User: The target is a GNAT family acetyltransferase from Pseudomonadota.

Target sequence: MQTIVEIEASHVPEVVALWEEAGLAHPWNDSERDIRLALSHPTNVIFGAREDDGTLVGTIMTGFDGHRGWIYSLAVADSQRGKGTGKRLVQSAETWLAGQGAPVVRLLVQGSNAKAAGFYEACGYERGDFIAFGKKLDSGA

Starting nanobody, numbered sequentially along the chain: DVQLVESGGGLVQPGGSLRLSCAASESNYLRGVVAWYRQGPGEQRELVAVINRQDETLYADSVKGRFTISRDNAKNMVYLLMSNLRPEDTAVYYCNRVAAGPWGQGTQVTVSS

Modelled complex:
């Protein structure tokens, strides 16, 4: 039986490790920084799925920017295939965002990742026709 | 079925050191993202140290600077060097790949004054 919990700063190394196991991680220092930054703002939350033995097997990072809800990442361990863990995490994020007053939830999926796109479509998400633009802000300062 | 064997635990005074070892029955099992966990009486298992496939490491705040996780891929072994031990480090210690079962029996570490 899985329990959905809110991730706190003490759990950060465990979340970083899970992100790599699930194929999300970039350099660990970047992942750790991103997680700690998200946790430092009340507009963001990370939910985790724990097994009965306490093992963290999934996380979802979500936030409300005052305009739209966002899912920033979803990590689910390979051991959870077919168990509905991803869907439960998405539902937890949606419930939280609704409580924040978010009228809609959005997310980005790489165009080549048909599996993730299919997963979110099965959760009732629609494909957008937006083009995403990004610019790296100066990290050298 | 992979079998995990933790060893190296024992009774030690505060400030002491121990080195834990983790072996797996299948070669390359411990080449993945591997963590040491600990579980005190009546507590949930918590991650204390993790090492990734590139040998980068992260630690729980409670052990940072005192514990060192390392790996020897040629021997299919993962280690936890524990220094400056405190009574709150008393627990059964387990190793595994992150987000996996099975679990070994663990190795008991007892730090008592």
């Amino acid at each position: 039986m899985q329990t959905i919990v809110e991730i706190e700063a003490s759990h950060v190394p465990e979340v970083v490790a899970l992100w790599e196991e699930a194929g999300l991680a970039h350099p660990w220092n970047d992942s750790e920084r991103d997680i700690r930054l998200a946790l430092s703002h009340p507009t963001n939350v990370i939910f985790g799925a724990r097994e009965d033995d306490g093992t963290l097997v999934g996380t979802i990072m979500t936030g409300f920017d005052g305009h739209r809800g966002w899912i920033y990442s979803l990590a689910v361990a390979d051991s959870q295939r077919g168990k509905g863990t991803g869907k439960r995490l998405v539902q937890s994020a949606e419930t939280w965002l609704a409580g924040q007053g978010a009228p809609v939830v959005r997310l980005l999926v790489q165009g080549s990742n048909a599996k993730a796109a299919g997963f979110y479509e099965a959760c009732g998400y629609e494909r957008g026709d937006f083009i995403a633009f990004g610019k790296k802000l100066d990290s050298g300062a | 079925d992979v079998q995990l064997v933790e060893s190296g635990g024992g009774l030690v005074q505060p400030g002491g050191s121990l080195r834990l070892s983790c072996a797996a029955s299948e070669s390359n099992y411990l080449r993945g993202v591997v963590a040491w966990y600990r579980q005190g009486p009546g507590e949930q298992r918590e991650l204390v140290a993790v090492i990734n496939r590139q040998d980068e490491t992260l630690y729980a705040d409670s052990v940072k600077g005192r514990f060192t996780i390392s790996r020897d891929n040629a021997k299919n072994m993962v280690y936890l060097l524990m220094s400056n031990l405190r009574p709150e480090d008393t627990a059964v210690y387990y190793c595994n790949r992150v987000a996996a079962g099975p679990w070994g029996q663990g190795t008991q570490v007892t730090v008592s004054s």

All structures and binding effects here are computed, not measured.

What does N52Y do in the nanobody's CDR2?

Reply: It is predicted to weaken binding. N52 packs against the target's W28, whereas tyrosine lies against V16, A17 and E20. The binder's R53 gains a hydrogen bond to the E20 backbone, but its V50 also loses W28. The ring may be too bulky here, and the starting design remains the parent.

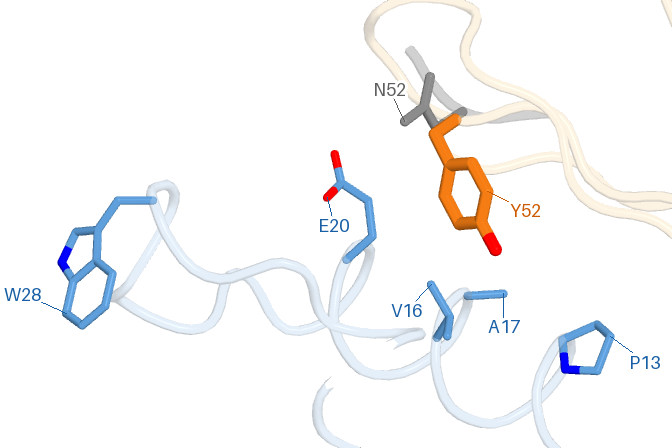
N52Y beside target P13, V16, A17, E20 and W28, with the old side chain gray, the new one orange and target residues blue. Each close-up shows one of several predicted models, with close polar atoms joined by dashes; the description keeps to bonds found in a majority of the models.

User: And N52R?

Reply: This mutation is expected to enhance affinity. Arginine leaves the target's W28 to pack against E20 and form a salt bridge with it. Binder Q44, R45 and R53 gain hydrogen bonds to target D52, D53 and E20, respectively, which may outweigh the lost packing on W28. The mutant becomes the parent.

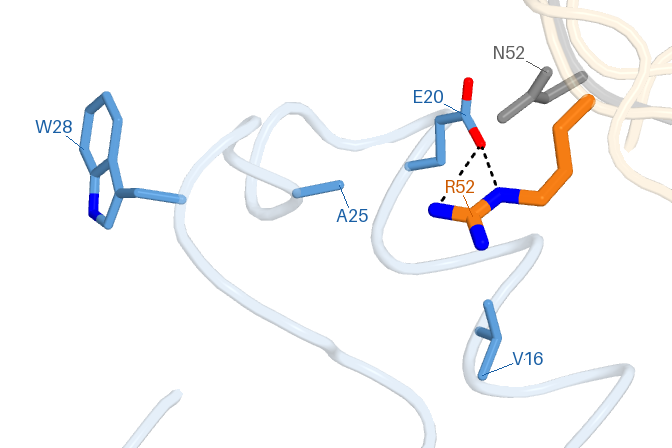
N52R with target V16, E20, A25 and W28.

User: What about R97Y in CDR3?

Reply: It is predicted to be very harmful. R97 forms a salt bridge with the target's E21, which a neutral tyrosine cannot do. The mutant has no reliable modelled placement on the target, so its new contacts are unknown.

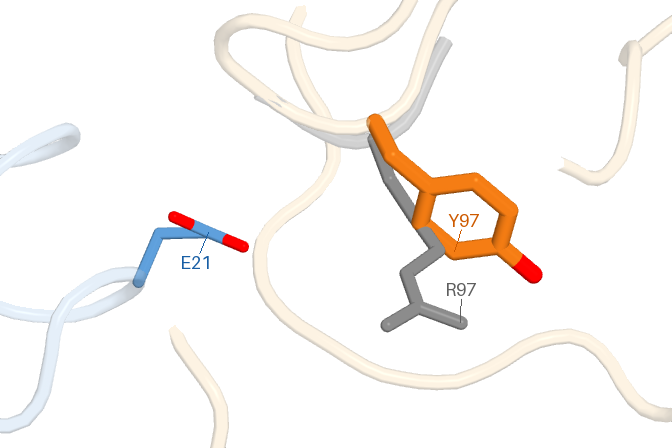
R97Y with target E21.

User: How does L58I fare in CDR2?

Reply: It is expected to hurt. Isoleucine touches the target's P13 and V16 just as leucine does, and binder Q44 even adds a hydrogen bond to the backbone of target G54. The contacts do not explain the loss, though branching closer to the backbone may fit less well.

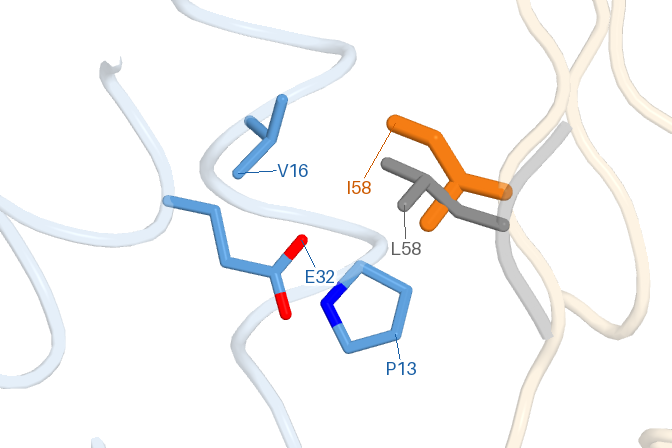
L58I with target P13, V16 and E32.

User: What happens with V33W in CDR1?

Reply: Binding is predicted to weaken sharply. V33 sits against A17 and E20 on a target helix, and with tryptophan there is no dependable model of the complex. The large ring probably cannot fit where valine does.

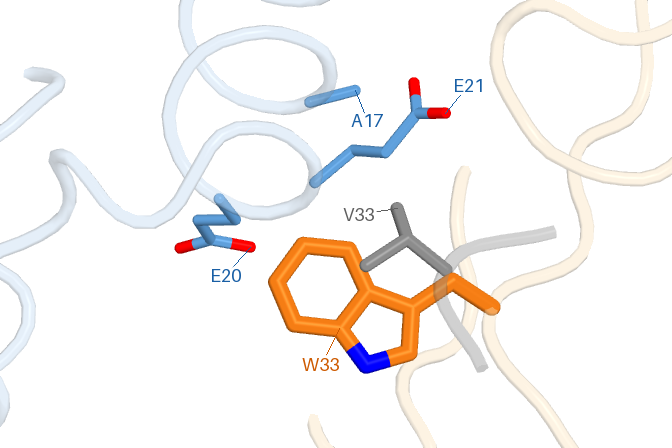
V33W with target A17, E20 and E21.

User: And R53Y, back in CDR2?

Reply: This one is expected to reduce affinity greatly. In the parent, R53 forms salt bridges with the target's E20 and E21 and a hydrogen bond to the E20 backbone. Tyrosine loses these, keeping only the packing on E20 and the bond made by its own backbone. A long, positive side chain seems much better suited to this acidic patch.

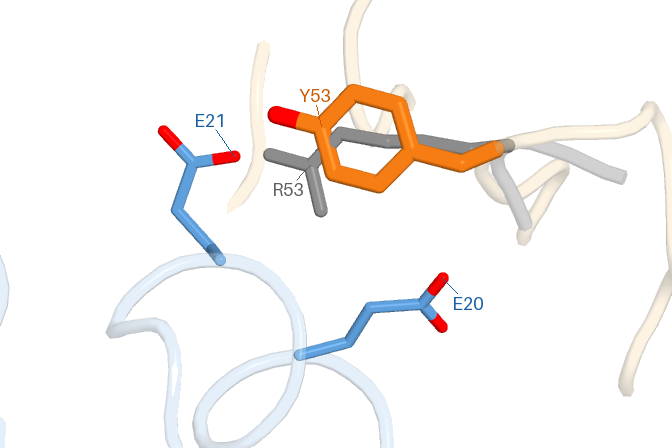
R53Y with target E20 and E21.

User: What does V33N do?

Reply: It is expected to hurt badly. Valine's packing on the target's A17 and E20 gives way to a complex that cannot be modelled with confidence. Asparagine is close to valine in size, so the likely problem is a polar amide in a spot that suits a nonpolar group.

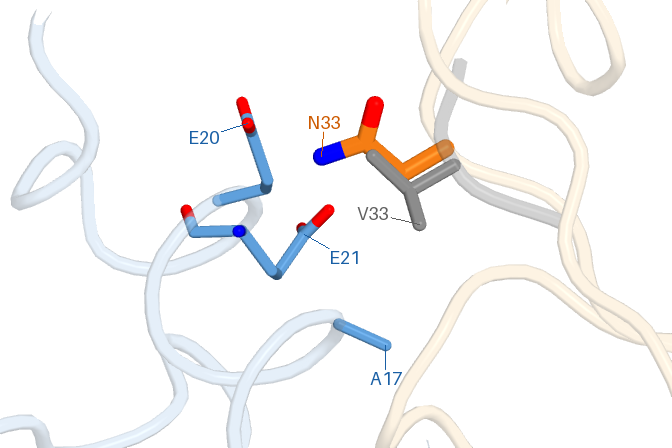
V33N with target A17, E20 and E21.

User: And V33L?

Reply: Leucine is predicted to be harmful, though less so than tryptophan or asparagine. It trades the target's A17 for E21 while still touching E20, and binder R53 loses its hydrogen bonds and salt bridge to E20. Even a little extra length seems to disturb the neighboring contacts, so valine stays.

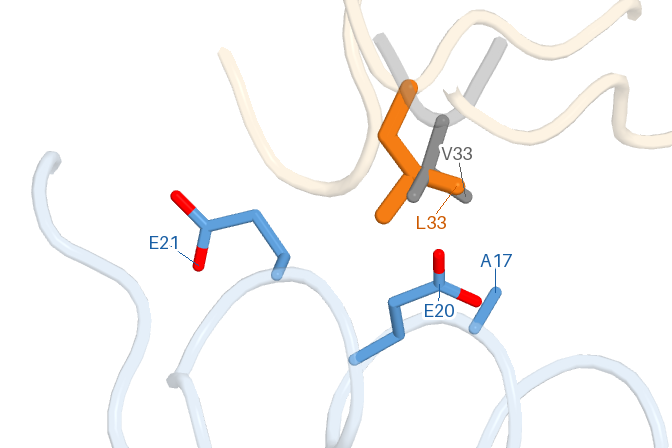
V33L with target A17, E20 and E21.

User: What about A99L in CDR3?

Reply: It is predicted to weaken binding substantially. A99 rests on the target's V57, and its backbone hydrogen-bonds to S79. Leucine reaches L18 and A77 as well as V57, but the S79 bond disappears, as does binder R97's salt bridge with target E21. Binder E56 also ends up near the like-charged target E32. The extra bulk probably displaces the loop.

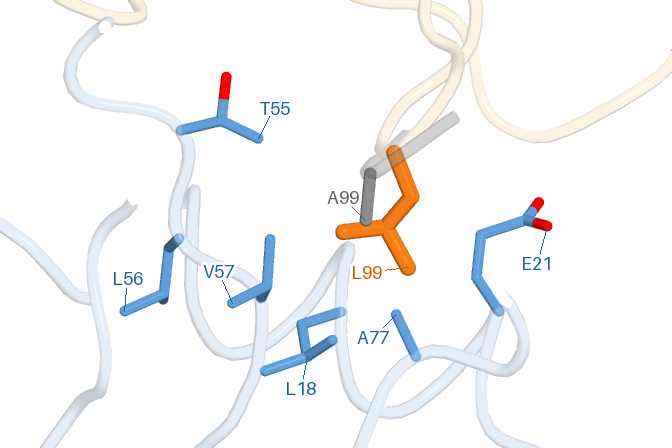
A99L with target L18, E21, T55, L56, V57 and A77.

User: What if the parent's CDR2 gets R52L?

Reply: That is predicted to strengthen binding. Leucine keeps the packing on the target's E20 without the salt bridge. Binder R97 also loses its salt bridge with E21, and the backbone of binder R53 its hydrogen bond to E20, so the contacts do not account for the gain. Leucine may simply fit better against the nonpolar part of the glutamate. This mutant is the new parent.

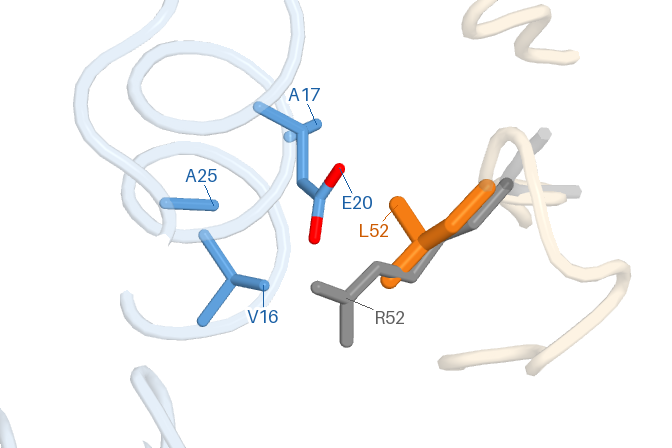
R52L with target V16, A17, E20 and A25.

User: And L52H from there?

Reply: Histidine is expected to reduce affinity sharply. It packs on the target's E20 as leucine does, leaving no obvious explanation in the contacts. Taken with tyrosine, it suggests that rings suit this position less well than the flexible chains of arginine and leucine.

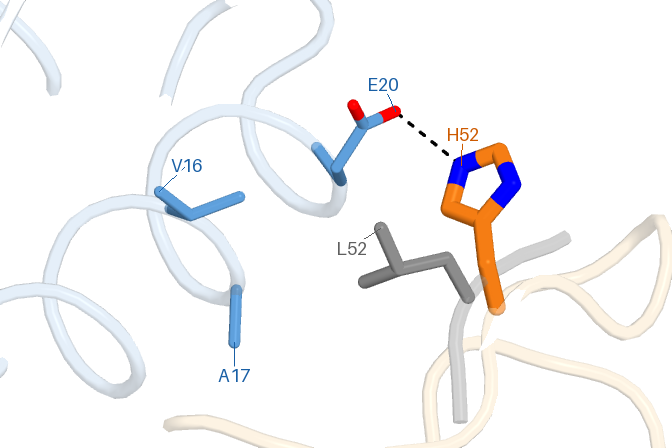
L52H with target V16, A17 and E20.

User: How does R97S fare?

Reply: It is predicted to be very harmful. R97 only grazes the target's E21 in this parent, and serine does the same. However, binder A99 loses its contact with target V57, and binder K64 comes near the like-charged target R36. Arginine may help position CDR3 or attract the acidic surface even without a direct salt bridge.

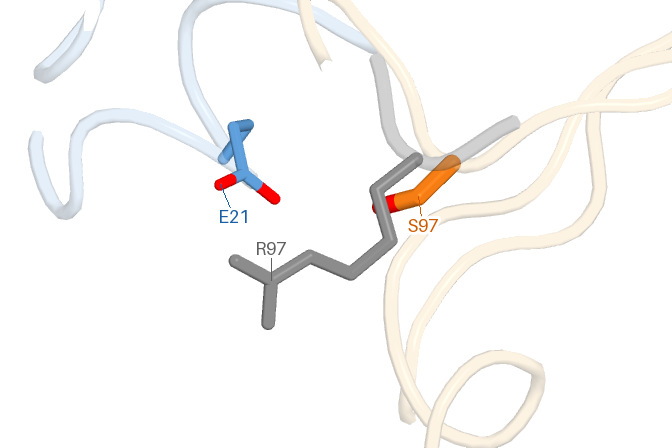
R97S with target E21.

User: What about A99F?

Reply: It is expected to hurt considerably. Phenylalanine spreads over the target's A17, L18, E21, L56 and A77, but gives up alanine's contact with V57 and the hydrogen bond to S79. Binder R45 also loses its backbone bond to target D53, and binder V50 leaves A17. As with leucine, broader packing seems to come at the cost of the binder's seating.

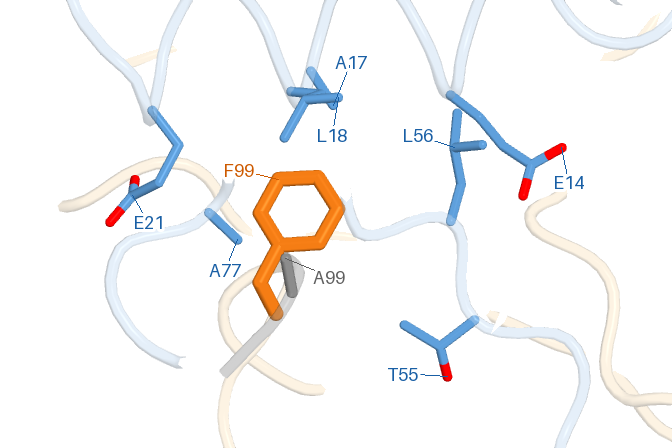
A99F with target E14, A17, L18, E21, T55, L56 and A77.

User: And L58F?

Reply: Affinity is expected to drop. Leucine covers the target's P13 and V16, while phenylalanine keeps V16 but exchanges P13 for the acidic E32. Since isoleucine keeps the original partners and also does worse, leucine's particular shape probably matters.

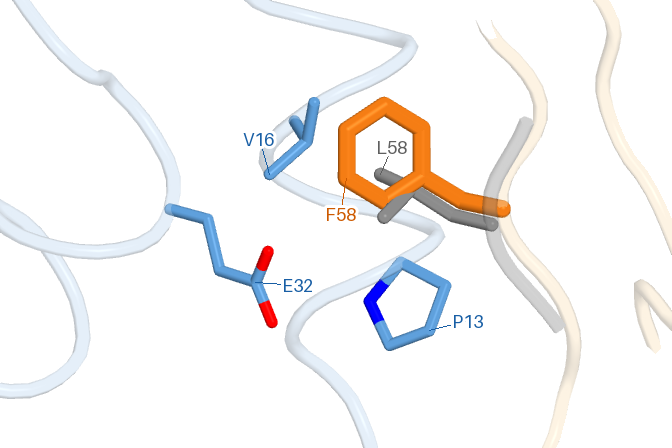
L58F with target P13, V16 and E32.

User: What does V98P do in CDR3?

Reply: It is predicted to be helpful. Valine packs on the target's A17, and proline touches both A17 and E21. Binder R97 regains its salt bridge with E21, and framework residue L47 picks up target P13. Proline restricts the backbone and may hold the loop in a shape that suits this helix. The mutant takes over as parent.

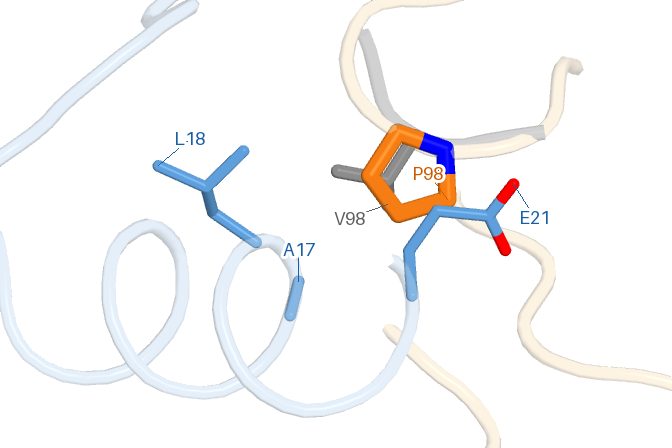
V98P with target A17, L18 and E21.

User: And P98H?

Reply: Histidine is predicted to weaken binding markedly. It keeps the target's A17, swaps E21 for L18 and hydrogen-bonds to the L56 backbone. That new bond apparently cannot make up for losing proline's compact shape and rigidity, so the parent is unchanged.

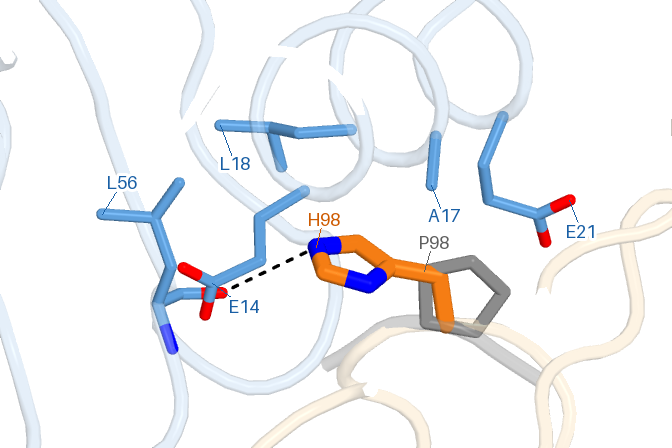
P98H with target E14, A17, L18, E21 and L56.

User: Which design comes out best, and what does this target want from a binder?

Reply: The best carries N52L, reached by way of arginine, and V98P. It is predicted to bind far more strongly than the starting nanobody, with a confidently modelled interface.

Final sequence: DVQLVESGGGLVQPGGSLRLSCAASESNYLRGVVAWYRQGPGEQRELVAVILRQDETLYADSVKGRFTISRDNAKNMVYLLMSNLRPEDTAVYYCNRPAAGPWGQGTQVTVSS

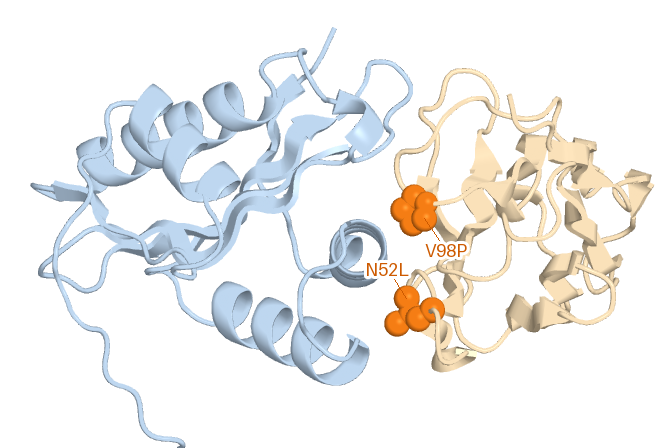
The whole final complex, with the target pale blue, the binder pale orange and side chains that differ from the start as orange spheres.

The predictions favor a close, nonpolar fit along the target helix running through P13, V16, A17, E20 and E21. On the binder, that means valine at 33, leucine at 52 and 58, and proline at 98, supported by L47 and V50. Position 99 does best as a small alanine, resting on target V57 with its backbone bonded to S79.

They also favor arginine at binder positions 53 and 97, beside the acidic E20 and E21. In the final model, R53 hydrogen-bonds to the E20 backbone and R97 forms a salt bridge with E21. Framework residues Q44 and R45, which no mutant tests, hold the target loop from D52 to G54.

The changes to avoid are added bulk at 33 or 99, a polar residue at 33, isoleucine at 58 and loss of either arginine. Every aromatic substitution tried is predicted to hurt, even when it touches more of the target.